# Designing a minibinder for a DUF4304 domain-containing protein

The target is a DUF4304 domain-containing protein from Chloroflexota.

Target sequence: MPKPKLTPEVKLQADAIVARFNVEQLRGQSWAHYVTNYRGAHLYLGHQRGGRFWPICRLTYTGDMNRWEFAIYKYSDEAYDPDEWFFTGAEEVDGTIEGAMRAGLKAYPP

Starting minibinder: SALERIARKFGLSEDERRRIREIIEDVRRKLAESGMEKEEVKEIARAFLRNLKALEIKDQALADAIRNAVKDIFEAAQRREEERRQQ

All structures and binding effects described here are predicted by computation, not measured in a laboratory.

## Around binder helix 3

Problem: The first parent, meaning the best design so far, is the starting minibinder. Its L52, in helix 3, packs against target E91. What happens to predicted binding with L52E?

Solution: It gets much weaker, and no reliable bound arrangement emerges. The mutation probably removes nonpolar packing while setting one negative charge beside another. The parent keeps L52.

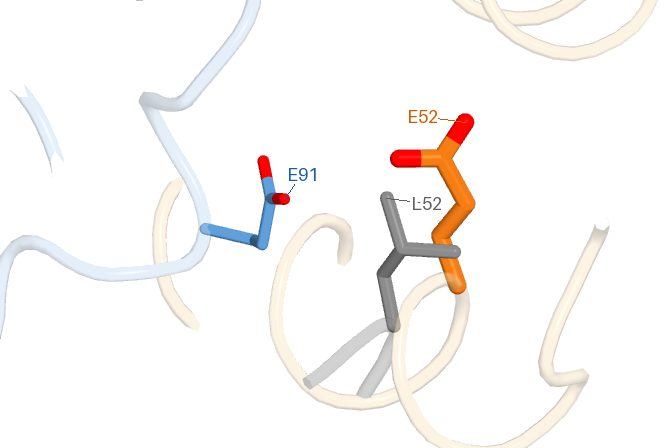
L52E beside target E91, with the old side chain in gray, the new one in orange and target residues in blue. Dashes in these pictures mark polar contacts in a single prediction; the text follows the consensus of the predictions, so the two can differ.

Problem: Binder K38, in helix 3, forms a salt bridge with target D83. Which direction does predicted affinity move with K38E?

Solution: Downward, so K38 stays. E38 sits near the like-charged D83, and binder K42 loses its packing on target W85. Turning an attraction into a repulsion likely loosens this end of the helix.

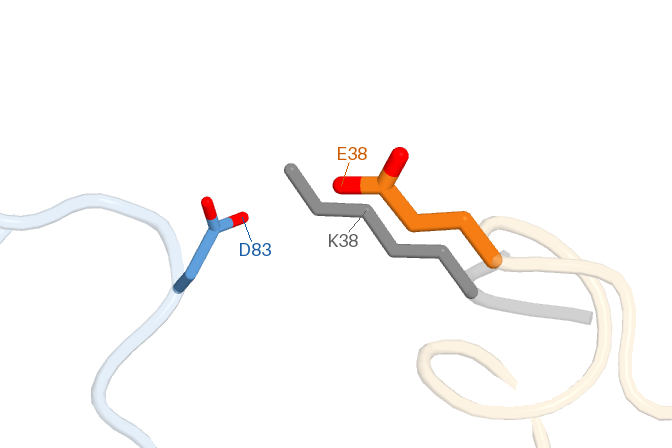
K38E beside target D83.

Problem: In binder helix 3, R46 has no steady target contact, while L49 rests on target W85, A90 and E91. Binder R67, in helix 4, packs on target F86 and F87 and hydrogen-bonds to T88 and the F87 backbone. Would R46K/L49K/R67N be predicted to bind better or worse than the parent?

Solution: Far worse, with no dependable placement on the target, and all three are dropped. Burying a charge at 49 or shortening the side chain at 67 could each be costly, but this trial cannot separate the mutations.

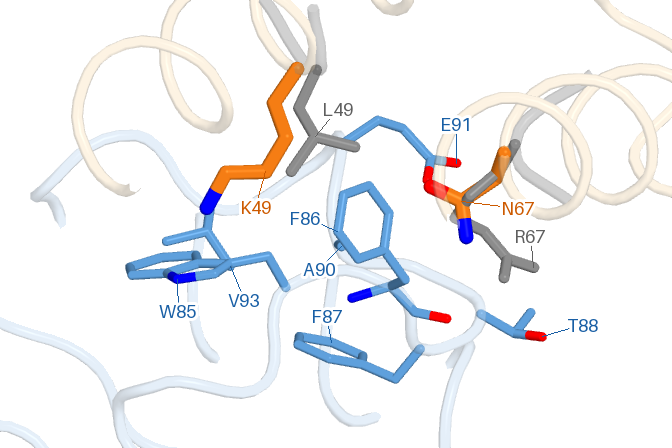
R67N and L49K with target W85, F86, F87, T88, A90, E91 and V93.

Problem: Binder R46 makes no lasting contact with the target. True or false: R46M would boost predicted affinity.

Solution: False; it stays about level, and the parent stands. M46 only grazes target W85, and binder K53 stops packing on target E92. So light a touch probably adds little.

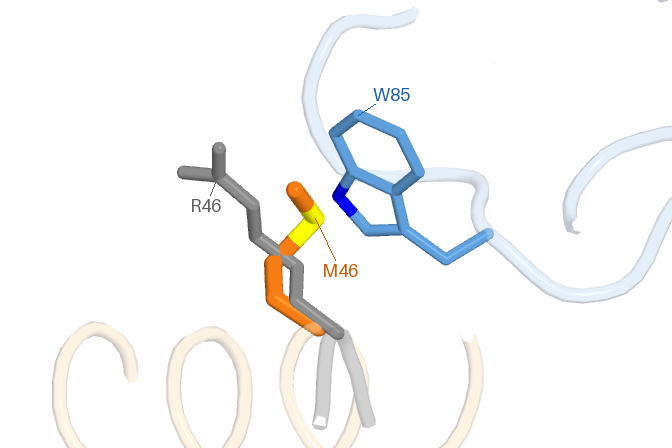
R46M beside target W85.

## Along binder helix 4

Problem: Binder V70, in helix 4, just brushes target F86. Does V70K sacrifice predicted binding strength?

Solution: Yes, a great deal, and the mutation is discarded. The model finds no convincing complex. A long, charged lysine may be hard to accommodate beside the F86 ring, even where valine made little contact.

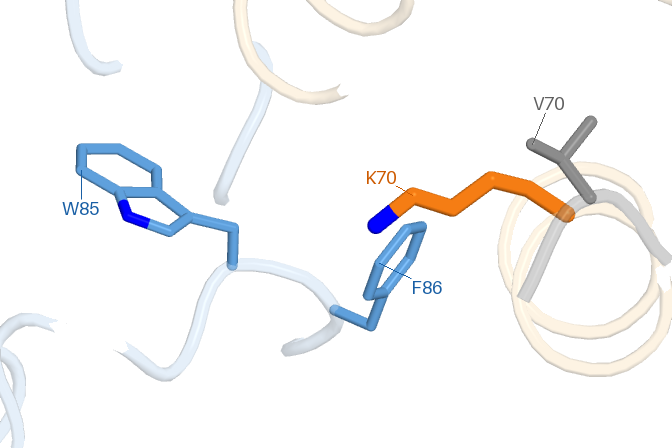
V70K, overlaid on the parent's pose, near target W85 and F86.

Problem: Binder Q60, in helix 4, packs against target T88 and K106 and hydrogen-bonds to E91 and K106. What happens to modelled binding if we go with Q60A?

Solution: It weakens, so Q60 stays. Alanine holds no steady contact, and three other binder-to-target contacts go too: L52 on E91, K53 packing on E92, and the R67 hydrogen bond to T88. Glutamine's amide can both donate and accept hydrogen bonds, which likely suits a spot between an acid and a lysine.

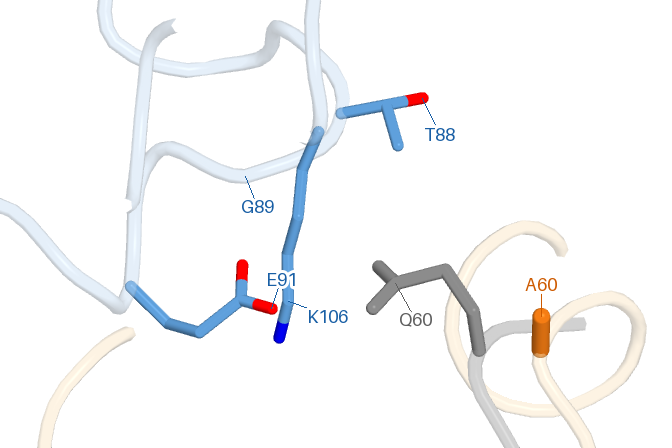
Q60A with target T88, G89, E91 and K106.

Problem: Binder R67 lies against target F86 and F87, hydrogen-bonding to T88 and the F87 backbone. Which way does computed affinity move with R67F?

Solution: Sharply downward, leaving the parent unchanged. The variant has no trustworthy binding pose. Phenylalanine gives up the hydrogen bonds, and its broad, rigid ring may fit too poorly against this target loop to compensate.

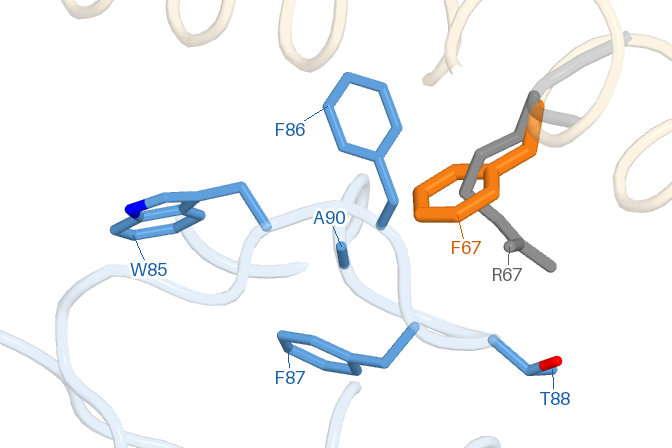
R67F, overlaid on the parent's pose, with target W85, F86, F87, T88 and A90.

Problem: Binder F74, in helix 4, packs against target F86. Is F74E expected to bind better or worse than the parent?

Solution: Much worse, and it is set aside. The binder no longer settles convincingly on the target. A charged carboxylate is probably a poor substitute for a ring that covers the hydrophobic F86.

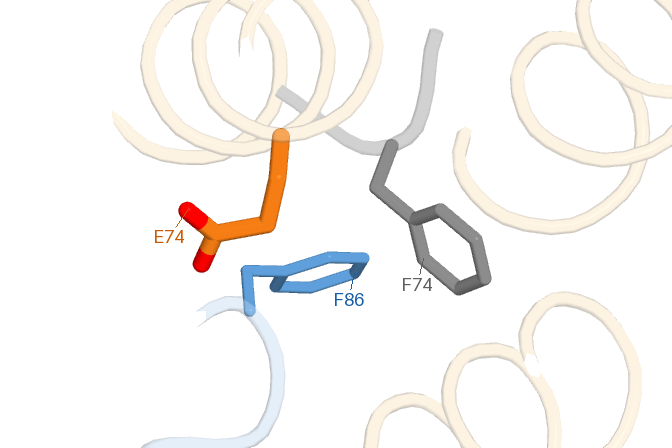
F74E beside target F86.

Problem: Binder D64, in helix 4, makes only glancing contact with target T88. True or false: D64A would raise predicted affinity.

Solution: False; affinity goes down, and D64 is retained. A64 has no steady contact. Binder Q60 also loses its hydrogen bond to target E91 and its packing on K106, while binder K53 stops packing on target E92. The aspartate may help position its neighbours.

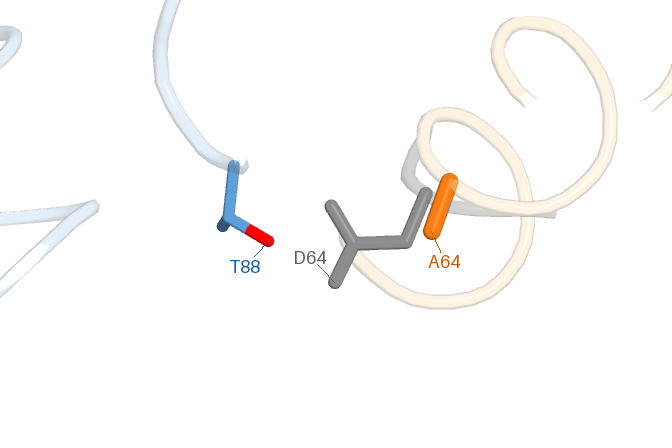
D64A beside target T88.

Problem: The ring of binder F74 rests on target F86. Does F74I cost any predicted binding strength?

Solution: Yes, it does, so F74 stays. I74 still packs on F86, but binder L52 leaves target E91, and binder R67 loses its hydrogen bond to the target F87 backbone. Being nonpolar seems insufficient here; the ring's size and shape may help seat the helix.

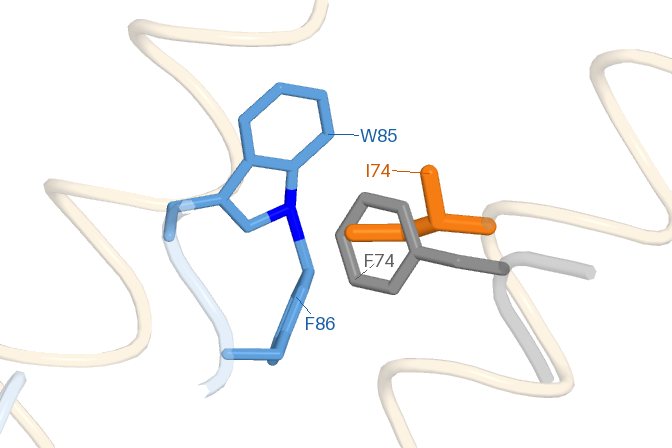
F74I with target W85 and F86.

Problem: Binder D64 lightly touches target T88. What does D64T do to predicted binding?

Solution: Binding gets weaker, and the parent is kept. T64 makes no steady contact, binder Q60 loses both hydrogen bonds to the target, and binder L52 comes off target E91. Alanine and threonine both disturb Q60, suggesting that aspartate supports it in a way a small or merely polar residue does not.

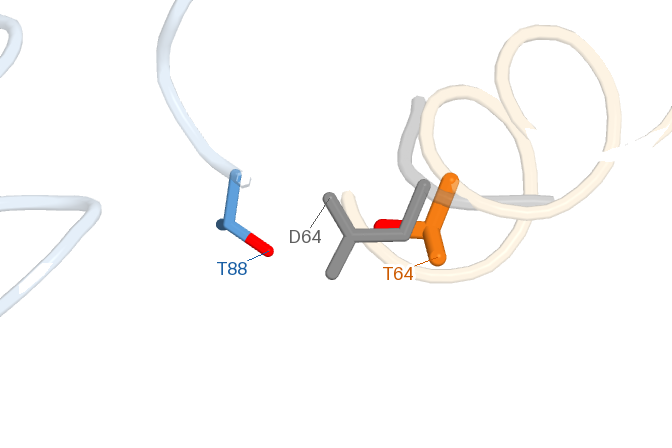
D64T beside target T88.

## Binder helix 2

Problem: Binder D15, in helix 2, has no steady contact with the target. Where does predicted affinity go with D15E?

Solution: Nowhere; it stays roughly put, as does the parent. E15 makes no steady contact either. Keeping the same charge away from the interface would be expected to matter little.

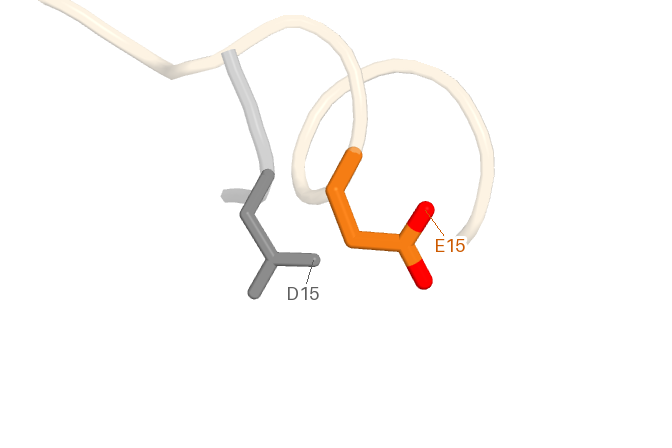
D15E, with no target residue close enough to be drawn.

## The face shared by binder helices 3 and 4

Problem: Binder A63, in helix 4, only skims target E91. Would A63I bind better or worse than the parent in the prediction?

Solution: Better, and it becomes the new parent. I63 packs against E91, although binder K53 stops packing on target E91 and E92. The larger side chain probably fills space along the glutamate's nonpolar stem, since even a charged residue offers carbon surface to pack against.

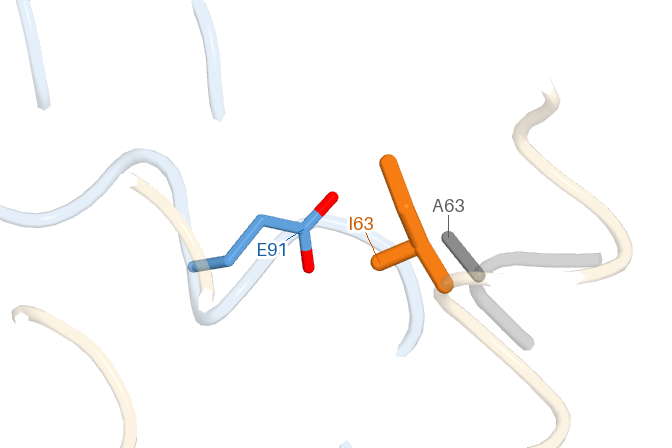
A63I beside target E91.

Problem: In this parent, binder R46 packs on target W85, and binder I63 on target E91. Binder R67 keeps its contacts with target F86, F87 and T88 and also forms a salt bridge with E91. True or false: R46M/I63Q/R67K would boost computed affinity.

Solution: False; it holds about level, so none is carried forward. M46 packs on target W85 and V93, and Q63 on E91. K67 retains the salt bridge and the F87 backbone bond but gives up the other contacts. Binder Q60 and D64 gain packing on target T88, and D64 hydrogen-bonds to it. These gains and losses may cancel.

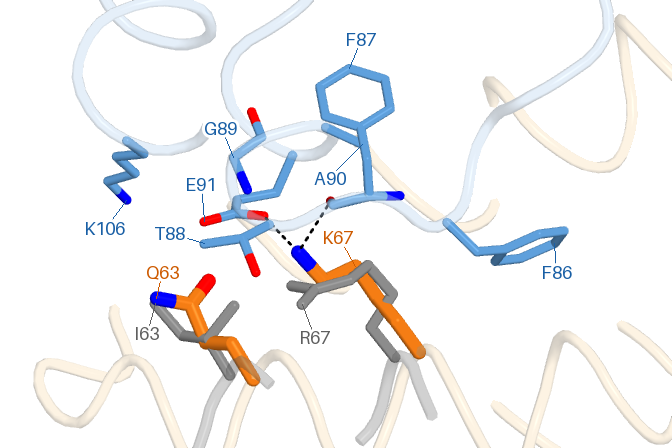
R67K and I63Q with target F86, F87, T88, G89, A90, E91 and K106.

Problem: Binder A45, in helix 3, packs against target W85 in the parent. Does A45I sacrifice predicted binding strength?

Solution: No, strength improves, and A45I joins A63I in the parent. I45 reaches both target W85 and F86, while binder K42 loses its packing on W85 and binder F48 on F86. One branched hydrophobic side chain spanning both rings plausibly outweighs those losses.

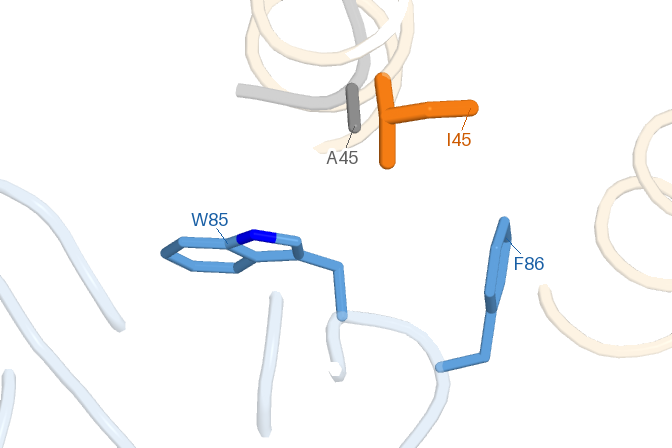
A45I with target W85 and F86.

Problem: Binder K42, in helix 3, now has no steady target contact. What happens to predicted binding with K42R?

Solution: It is roughly unchanged, and the parent stands. R42 forms a salt bridge with target D83 and packs on W85, and binder L52 gains packing on target E91. The contacts do not explain why no improvement follows.

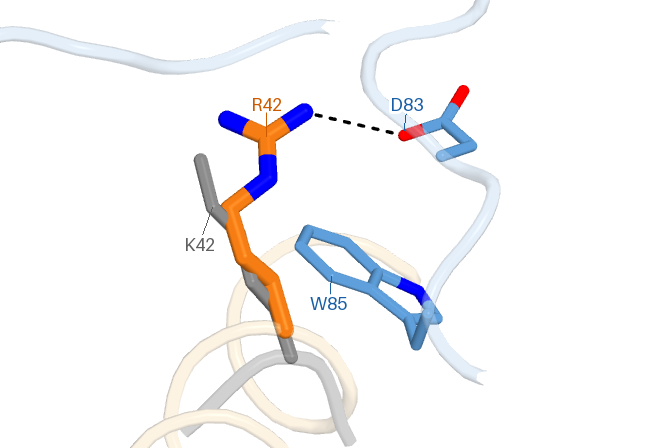
K42R with target D83 and W85.

Problem: In the parent, binder K42 lacks a steady contact and binder R46 rests on target W85. Binder R67 packs on target F86 and F87, hydrogen-bonds to T88 and the F87 backbone, and pairs with E91. Which direction does predicted affinity move with K42R/R46W/R67I?

Solution: Upward, and all three are carried forward. R42 pairs with target D83 and packs on W85, W46 covers target W85 and V93, and I67 packs on target F86 alone. Binder V41 gains contact with W85 as binder L49 loses it, binder K53 packs on target E91, and binder D64 hydrogen-bonds to target T88.

Better hydrophobic coverage may make up for the polar bonds lost at 67. K42R alone changed little, which points toward the other two mutations or the combination, but neither was tested singly.

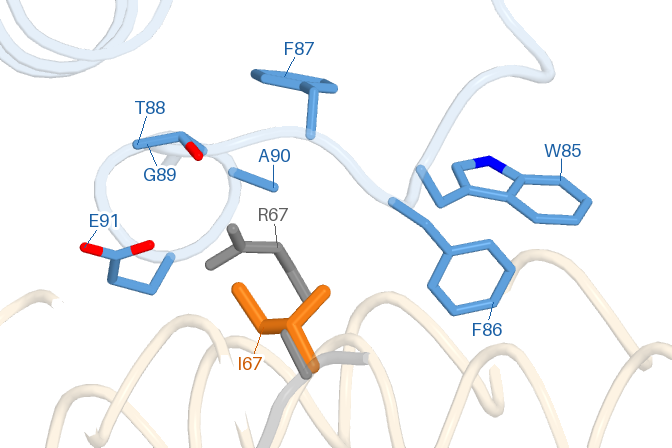
R67I with target W85, F86, F87, T88, G89, A90 and E91.

## What this target wants

The best design overall carries K42R/A45I/R46W/A63I/R67I. It has a confidently modelled interface and is predicted to bind far better than the starting minibinder.

Final sequence: SALERIARKFGLSEDERRRIREIIEDVRRKLAESGMEKEEVREIIWAFLRNLKALEIKDQALIDAIINAVKDIFEAAQRREEERRQQ

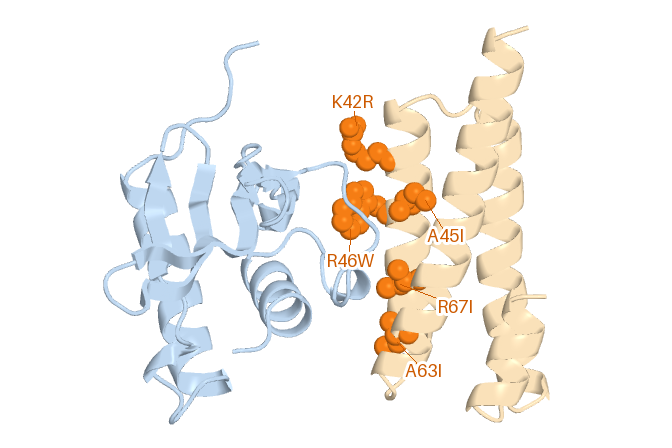
The whole final complex, with the target in pale blue, the binder in pale orange and side chains that differ from the start as orange spheres.

The predictions favor hydrophobic cover for the target's W85 and F86 loop. Binder V41, I45, W46, I67 and F74 supply it, with R42 and K71 also packing there. Isoleucine does better than alanine at 45, and phenylalanine better than isoleucine at 74. Binder position 67 can do without hydrogen bonds, at least as isoleucine alongside R42 and W46. Near target E91, the predictions favor nonpolar binder side chains: L49, L52 and I63.

Around this core, the favored design places positive binder residues opposite target acids, with K38 and R42 at D83 and K53 at E92. It also keeps binder Q60 to hydrogen-bond with target E91 and K106, and binder D64 beside target T88.

The binder changes to avoid, according to the predictions, are acids at 38 or 52, lysine at 70 and glutamate at 74 beside target F86, phenylalanine at 67, alanine at 60, and alanine or threonine at 64.